Client: The target is a DUF1579 domain-containing protein from Alphaproteobacteria. Which site does my antibody Fv face?

Target: MFEGEATCWNILGGVGSVEELRIPSRNFSGMGLRLLDMTTFVWSDFWVNAKSGVLTTPGQTGSFENGVGIFGADDMDGDKPIKVRGIWDQITPTSCRWSQAVSRDGGRTWDENWIMQWTRVS

Starting Fv: VH: QVQLVESGGGSVQPGRSLRLSCEASGFTFISYVMHWVRQPPGKGLEWVSSIYGGGRYTAYADSVKGRFTISRDNARNSLYLQMNSLRLEDTAFYYCAKDSQRNYFFPSGLDYWGQGTLVTVSS VL: QSVLTQPPSASGTPGQRVTISCSGSSSNIDSYDVYWYQQLPGTAPKLLIYRNKYRASGVPDRFSGSRSGTSASLAISGLRSEDEADYYCAAPDDDDDDILVFGTGTKVTVL

Structure prediction before any mutation:
Amino acid sequence: MFEGEATCWNILGGVGSVEELRIPSRNFSGMGLRLLDMTTFVWSDFWVNAKSGVLTTPGQTGSFENGVGIFGADDMDGDKPIKVRGIWDQITPTSCRWSQAVSRDGGRTWDENWIMQWTRVS
Amino acid sequence: QVQLVESGGGSVQPGRSLRLSCEASGFTFISYVMHWVRQPPGKGLEWVSSIYGGGRYTAYADSVKGRFTISRDNARNSLYLQMNSLRLEDTAFYYCAKDSQRNYFFPSGLDYWGQGTLVTVSS
Amino acid sequence: QSVLTQPPSASGTPGQRVTISCSGSSSNIDSYDVYWYQQLPGTAPKLLIYRNKYRASGVPDRFSGSRSGTSASLAISGLRSEDEADYYCAAPDDDDDDILVFGTGTKVTVL
């Protein structure tokens, strides 16, 4: 377990949002970029590791329903196909939870490998 | 489908230089951290160096810091290791290896390896 | 630099179970995922187990991995002659900027 900070803001009149995640104890920072497709109303979520400076494409796609955001993509872990999923839930005015999971059986079962608890500071 | 092909190994005297190359294909090269790992004949594996996709962030084993320089040419899908001030203990097979994860937070495993190129340092 | 400690050898007869330990520290195995590589004689290493317990593509289910605290383990059940190889564990290490450390290696012999 380790602590980090994030700064988030909207861009492009709400069609985009940006987050910067900072984890000094791990010498790590990165940027999340979310963009709304105005024809489908589906969000795409992209990531940049500061050490690489290279945007991950294609992004994870998702949407929010009933206070829960579900994002997903097909990916590779080595040469093995996997599915990845991110879930934003437990959302209050001052807190939320992100959980990240992978599936190695086509989405039948999921192994959570990262959980973040967010608390608004301001 | 993923291929990594090393070249540039050979025999040199101590204090001399060699440059190793690795040609990559079958994956989006710029999206992955690339590594050099070496293995002295009859001995174990030793990590040497890593370079992130943008080519600016690098890391080195203490045994090679200041002597070896990792670099990449993303337009050519090529990875390099410039080895200066070579020593007897640098004698090894040198492997080019691809990180398994794309632009992840932390280092991970090496899912594809080249065949290795032998560097021999002897007087 | 840190190194992960493995027994130098392990052996078994066909059909037996062989386990290989990998001992590390809080800066590596306790903090990061463990990977295992198989190196058949005269060949380059190949990924066998990734992220502690998942088998790489094409790896039989008789290979399994685990991690607990500062240690990791590779098990080979139903040992076969083709499993005769060198096996290495590996993990990232916090001790320096984004380094990887390998285990000392274990030669598995099938008797």

Consultant: A surface of strands and loops, with aromatic Phe28, Trp47 and Trp114, basic Arg26 and Lys51, and an acidic stretch from Asp75 to Asp79. Numbering runs sequentially along each chain. However believable they seem, the structures and binding effects here are predicted, not measured.

Client: What happens with heavy-chain tyrosine 52 to phenylalanine and light-chain alanine 56 to arginine?

Consultant: The tyrosine rests against target Lys51 and Ser52, while the alanine has no stable contact. The mutant is predicted to be harmless but no better, so the start remains the incumbent. The phenylalanine keeps both contacts, suggesting the hydroxyl is dispensable. The arginine forms a salt bridge with target Asp79, without evident net benefit.

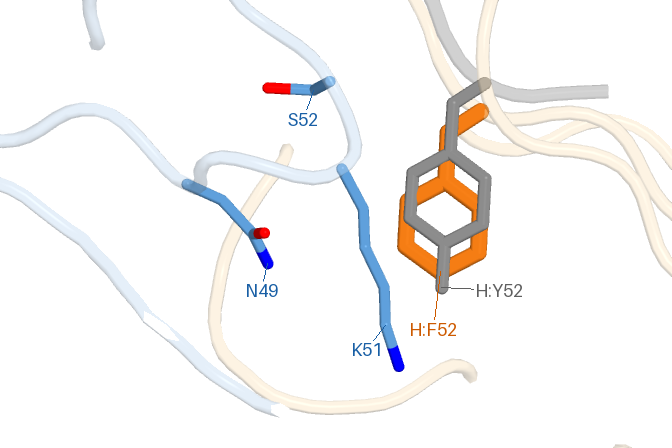
Heavy-chain tyrosine 52 to phenylalanine, old side chain gray and new orange, with target Asn49, Lys51 and Ser52 in blue. Dashes in these pictures mark polar contacts in a single prediction; some don't hold up in repeat predictions, and the text doesn't count them.

Client: And heavy-chain glycine 53 to methionine with light-chain tyrosine 32 to phenylalanine?

Consultant: The glycine grazes target Ser52 and Val54, and the tyrosine hydrogen-bonds to target Arg26. This is a large predicted loss. The antibody cannot be placed reliably, so there are no new contacts to read. Methionine may crowd a tight turn, and phenylalanine lacks the hydrogen-bonding hydroxyl, but their effects are not separated.

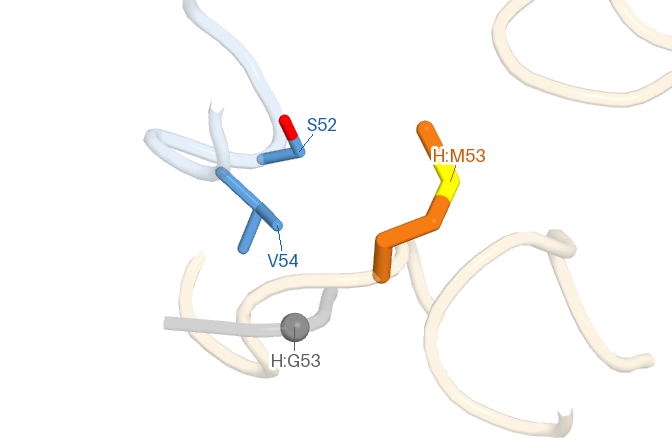
Heavy-chain glycine 53 to methionine, beside target Ser52 and Val54.

Client: What about heavy-chain glycine 54 to asparagine, arginine 102 to serine, phenylalanine 105 to proline and phenylalanine 106 to leucine?

Consultant: The glycine shares a backbone hydrogen bond with target Ser52. The arginine engages target Asp75 and the Thr57 backbone. Between them, the phenylalanines cover target Phe2, Arg26, Phe28, Trp47 and Trp114. The combination is predicted to weaken binding greatly, and no trustworthy arrangement emerges. Lost aromatic packing is one plausible cause among several.

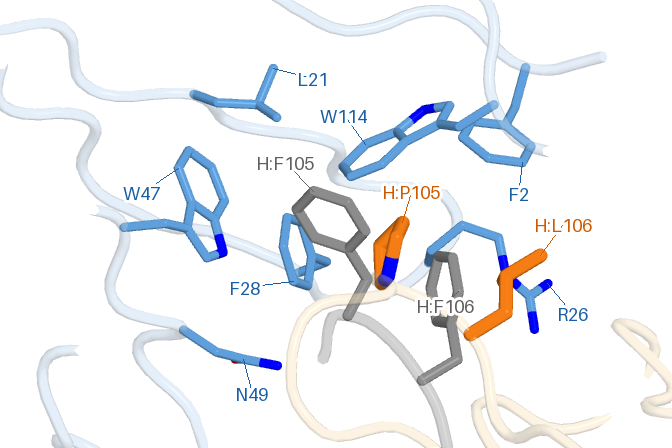
Heavy-chain phenylalanine 105 to proline and phenylalanine 106 to leucine, near target Phe28, Trp47 and Trp114.

Client: Suppose we combine heavy-chain isoleucine 30 to serine, glycine 54 to asparagine and phenylalanine 105 to valine with light-chain tyrosine 32 to serine?

Consultant: In that order, the old residues meet the target's Val54, Ser52, aromatic patch and Arg26. The predicted loss is again large, with no dependable placement. Valine may be too small for the patch, though this mutant also shares the glycine replacement with the previous one.

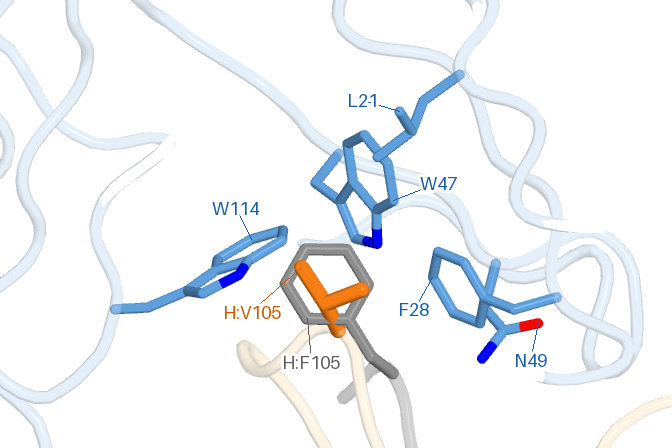
Heavy-chain phenylalanine 105 to valine, facing target Phe28, Trp47 and Trp114.

Client: How about heavy-chain arginine 56 to leucine, serine 100 to asparagine and aspartate 111 to threonine, plus light-chain alanine 56 to arginine?

Consultant: Neither position 56 holds a steady contact. The serine skims target Met76, Asp77 and Gly78, and the aspartate lies against that glycine. This mutant is predicted to strengthen binding and becomes the incumbent, with all its changes kept.

Heavy-chain Asn100 hydrogen-bonds to target Asp77 and the Gly78 backbone, and the threonine keeps the glycine contact. Light-chain Arg56 touches target Asp79, while the leucine finds no partner. The longer amide probably reaches what serine cannot, and removing a negative charge may ease repulsion from the acidic stretch, but no change is isolated.

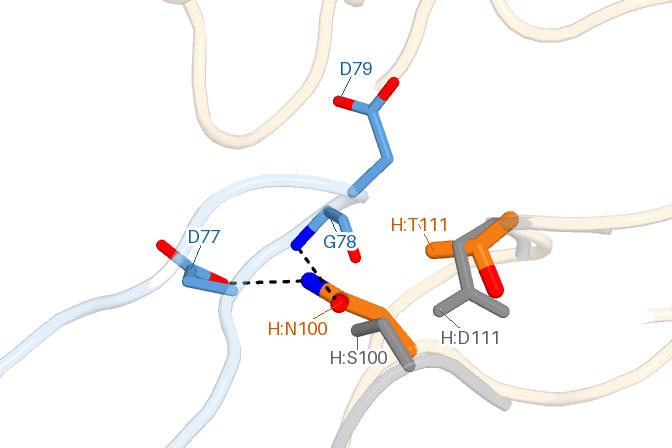
Heavy-chain serine 100 to asparagine and aspartate 111 to threonine, with target Asp77, Gly78 and Asp79.

Client: From there, what of heavy-chain tyrosine 52 to serine and light-chain aspartate 94 to glutamate?

Consultant: The tyrosine leans on target Lys51 and Ser52, and the aspartate forms a salt bridge with target Arg26. Together the changes are predicted to be very harmful, leaving the complex's geometry uncertain. Serine may forfeit the ring's packing, or the longer glutamate may misplace its charge.

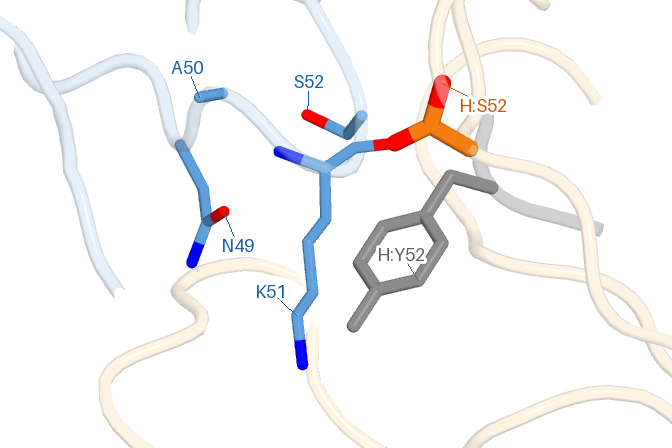
Heavy-chain tyrosine 52 to serine, alongside target Asn49 through Ser52.

Client: And heavy-chain tyrosine 52 to phenylalanine with heavy-chain phenylalanine 106 to valine?

Consultant: The tyrosine has those same partners, and the old phenylalanine sits against target Arg26 and Phe28. Binding is predicted to weaken sharply. Heavy-chain Phe52 preserves its contacts, but the valine makes no lasting ones, and the neighbouring loop backbone loses hydrogen bonds to target Trp47 and Asn49. Since the tyrosine change appears tolerated earlier, valine is the likelier cause.

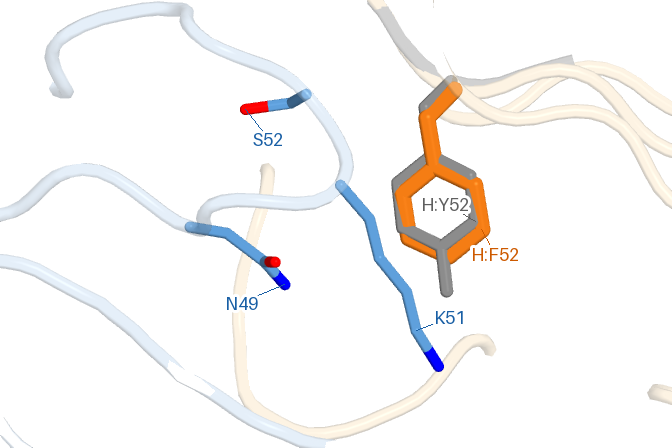
Heavy-chain tyrosine 52 to phenylalanine, near target Asn49, Lys51 and Ser52.

Client: What comes of heavy-chain threonine 111 to serine and light-chain tyrosine 50 to arginine?

Consultant: Both old residues touch target Gly78. The tyrosine, a framework residue, also lies against target Asp77 and hydrogen-bonds to its backbone. The result is a predicted loss. The serine disengages, the arginine sits near target Arg104, and heavy-chain Asn100 loses its hydrogen bonds. Repulsion between the arginines may help unsettle this region.

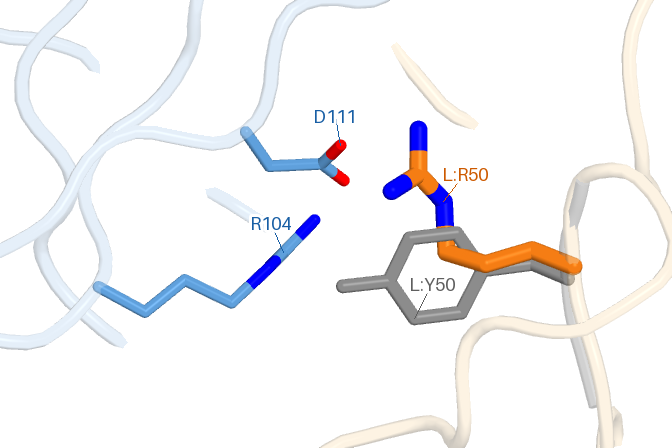
Light-chain tyrosine 50 to arginine near target Arg104 and Asp111, with the old binder overlaid on the new pose.

Client: What does heavy-chain leucine 110 to valine do alone?

Consultant: That leucine has no consistent target contact. The change is predicted to be helpful and joins the incumbent. Valine has no such contact either, and heavy-chain Thr111 eases away from target Gly78, so the contacts do not explain the gain.

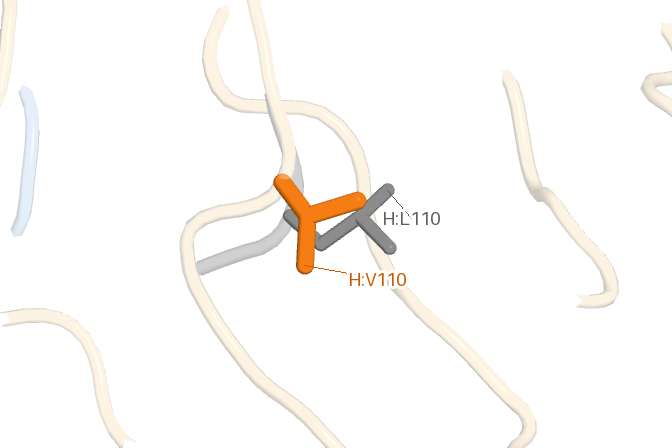
Heavy-chain leucine 110 to valine, with no target residue close enough to show.

Client: And heavy-chain asparagine 100 to serine with heavy-chain threonine 111 to aspartate?

Consultant: The asparagine hydrogen-bonds to target Asp77 and Gly78, and the threonine just brushes the latter. Restoring the starting residues brings a large predicted loss. Neither holds the target, and light-chain Ser57 loses a hydrogen bond to target Asp79. This supports the pair's role in the earlier gain without dividing the credit.

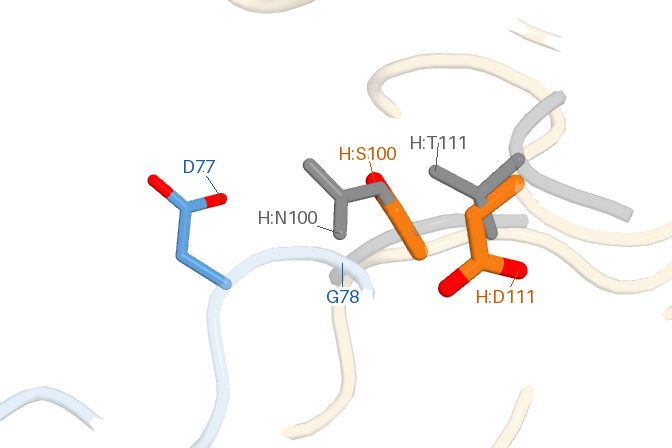
Heavy-chain asparagine 100 to serine and threonine 111 to aspartate, beside target Asp77 and Gly78.

Client: Consider heavy-chain asparagine 100 to alanine and threonine 111 to valine, with light-chain serine 31 to isoleucine and aspartate 98 to glutamate.

Consultant: The heavy-chain pair starts as just described. The serine has no regular partner, and the aspartate pairs with target Lys51. This mutant is predicted to be strongly harmful. Valine still brushes target Gly78, but the other new residues make no stable contact. Losing the amide's hydrogen bonds, the salt bridge, or both could account for it.

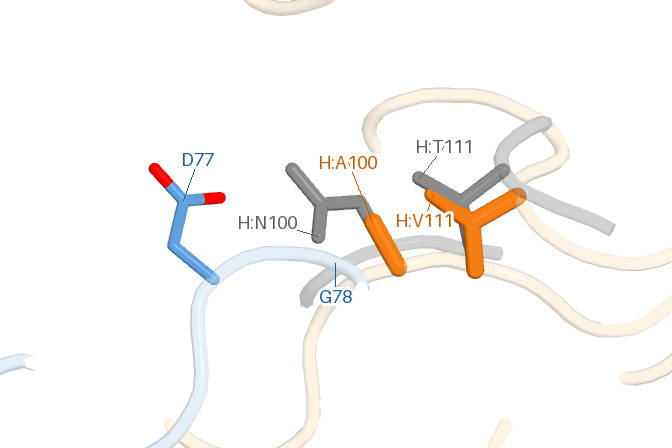
Heavy-chain asparagine 100 to alanine and threonine 111 to valine, beside target Asp77 and Gly78.

Client: What about heavy-chain isoleucine 30 to serine and asparagine 100 to serine, with light-chain tyrosine 32 to serine and leucine 100 to asparagine?

Consultant: The isoleucine meets target Val54, the asparagine target Asp77 and Gly78, and the tyrosine target Arg26. The leucine has no steady partner. A large loss is predicted here too. Heavy-chain Ser30 and light-chain Ser32 only graze the old partners, and neither position 100 engages. New contacts elsewhere do not compensate. Every mutant removing heavy-chain Asn100 so far fares badly, which implicates it, though never alone.

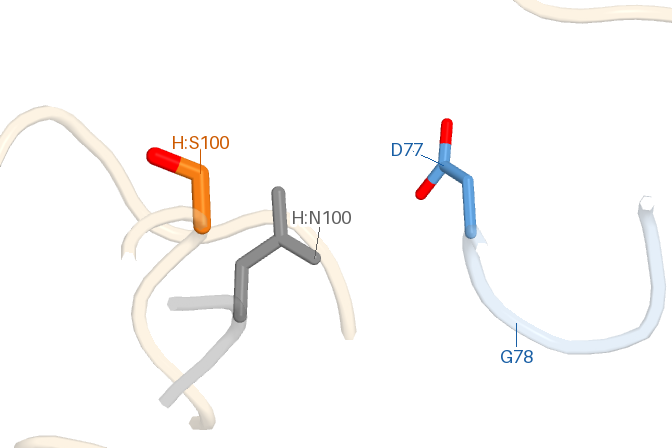
Heavy-chain asparagine 100 to serine, with target Asp77 and Gly78.

Client: And heavy-chain tyrosine 52 to phenylalanine with light-chain proline 92 to threonine?

Consultant: The tyrosine still meets target Lys51 and Ser52, and the proline has no lasting contact. Predicted binding is about unchanged, so the incumbent stays. The new residues repeat that contact pattern, again suggesting that the ring matters more than its hydroxyl.

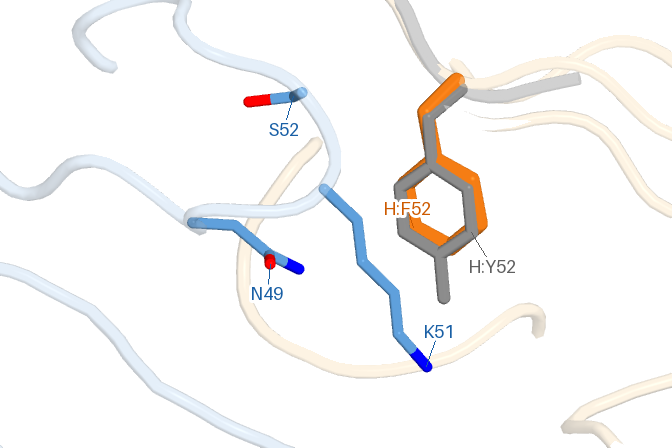
Heavy-chain tyrosine 52 to phenylalanine, facing target Asn49, Lys51 and Ser52.

Client: How does heavy-chain threonine 58 to alanine fare?

Consultant: The threonine makes no sustained target contact. The change is predicted to be harmless, but is not carried forward. Alanine is equally uninvolved, which may explain the tolerance, although heavy-chain Phe105 loses touch with target Trp114.

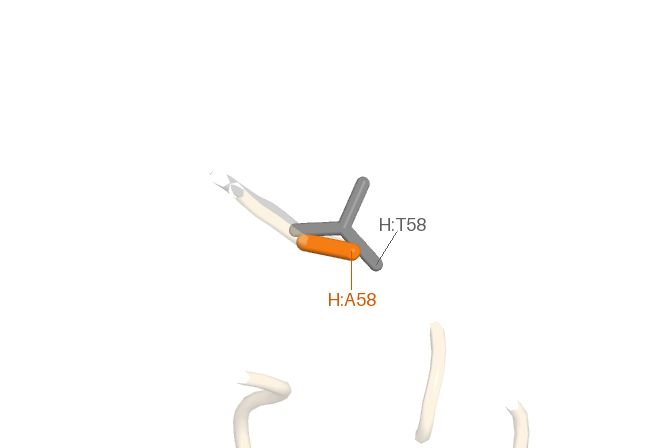
Heavy-chain threonine 58 to alanine, with no target residue near enough to draw.

Client: What of heavy-chain serine 31 to aspartate and light-chain tyrosine 32 to asparagine?

Consultant: The serine has no firm contact, while the tyrosine hydrogen-bonds to target Arg26. This is a predicted gain, and both changes enter the incumbent. The aspartate grazes target Thr57, the asparagine gives up the hydrogen bond, and light-chain Asp94 now nestles against target Arg26. Removing the ring may let those opposite charges settle together, but either change could be responsible.

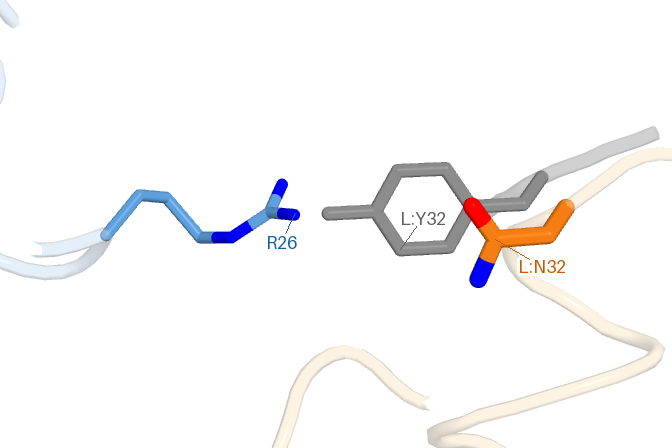
Light-chain tyrosine 32 to asparagine, near target Arg26.

Client: And heavy-chain glycine 54 to proline with heavy-chain tyrosine 104 to asparagine?

Consultant: The glycine has its backbone hydrogen bond to target Ser52. The tyrosine rests on target Trp47 and Thr56, with a backbone hydrogen bond to the former. The mutant is predicted to weaken binding substantially. Proline touches target Ser52 and Val54 without that hydrogen bond, and asparagine makes a backbone hydrogen bond to target Asn49 but loses the ring's packing. A distorted turn and reduced aromatic coverage could both contribute.

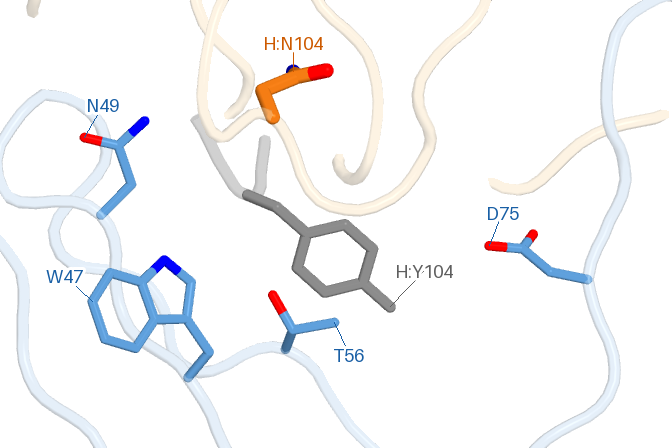
Heavy-chain tyrosine 104 to asparagine, among target Trp47, Asn49, Thr56 and Asp75.

Client: Which design is best overall?

Consultant: The incumbent, with heavy-chain Asp31, Leu56, Asn100, Val110 and Thr111, and light-chain Asn32 and Arg56. It has a confidently modelled interface and a large predicted gain over the start.

Its sequence: VH: QVQLVESGGGSVQPGRSLRLSCEASGFTFIDYVMHWVRQPPGKGLEWVSSIYGGGLYTAYADSVKGRFTISRDNARNSLYLQMNSLRLEDTAFYYCAKDNQRNYFFPSGVTYWGQGTLVTVSS VL: QSVLTQPPSASGTPGQRVTISCSGSSSNIDSNDVYWYQQLPGTAPKLLIYRNKYRRSGVPDRFSGSRSGTSASLAISGLRSEDEADYYCAAPDDDDDDILVFGTGTKVTVL

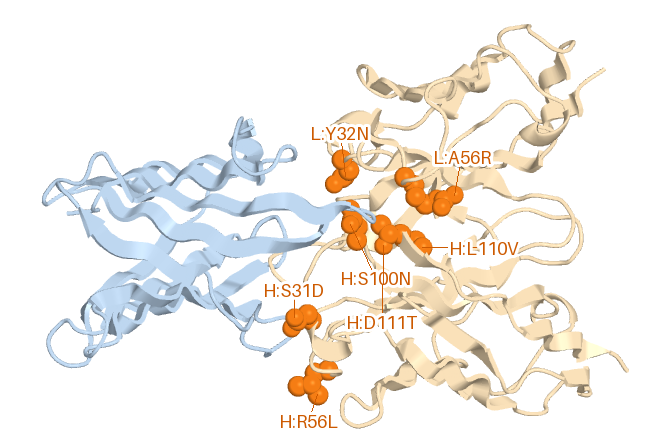
The final complex, target pale blue and binder pale orange, with side chains that differ from the start as orange spheres.

Client: So what does this target want from a binder?

Consultant: The predictions favor aromatic side chains at heavy-chain 104 to 106, covering target Phe28, Trp47 and Trp114. For the target's Lys51 and Ser52, they favor tyrosine or phenylalanine at heavy-chain 52, with the following glycines intact.

The acidic stretch appears to suit neutral hydrogen-bonding partners, notably heavy-chain Asn100 and light-chain Tyr50 and Ser57, alongside salt bridges from heavy-chain Arg102 and light-chain Arg51. Light-chain Asp94 and Asp98 answer target Arg26, and light-chain Asp97 answers target Lys51. Valine is preferred to leucine at heavy-chain 110, for no visible reason.

The predictions argue against shrinking those heavy-chain aromatics or Asn100, and against aspartate at heavy-chain 111 or arginine at light-chain 50, where like charges lie nearby. These warnings come from combined changes, so they are firmer for groups of residues than for any single position.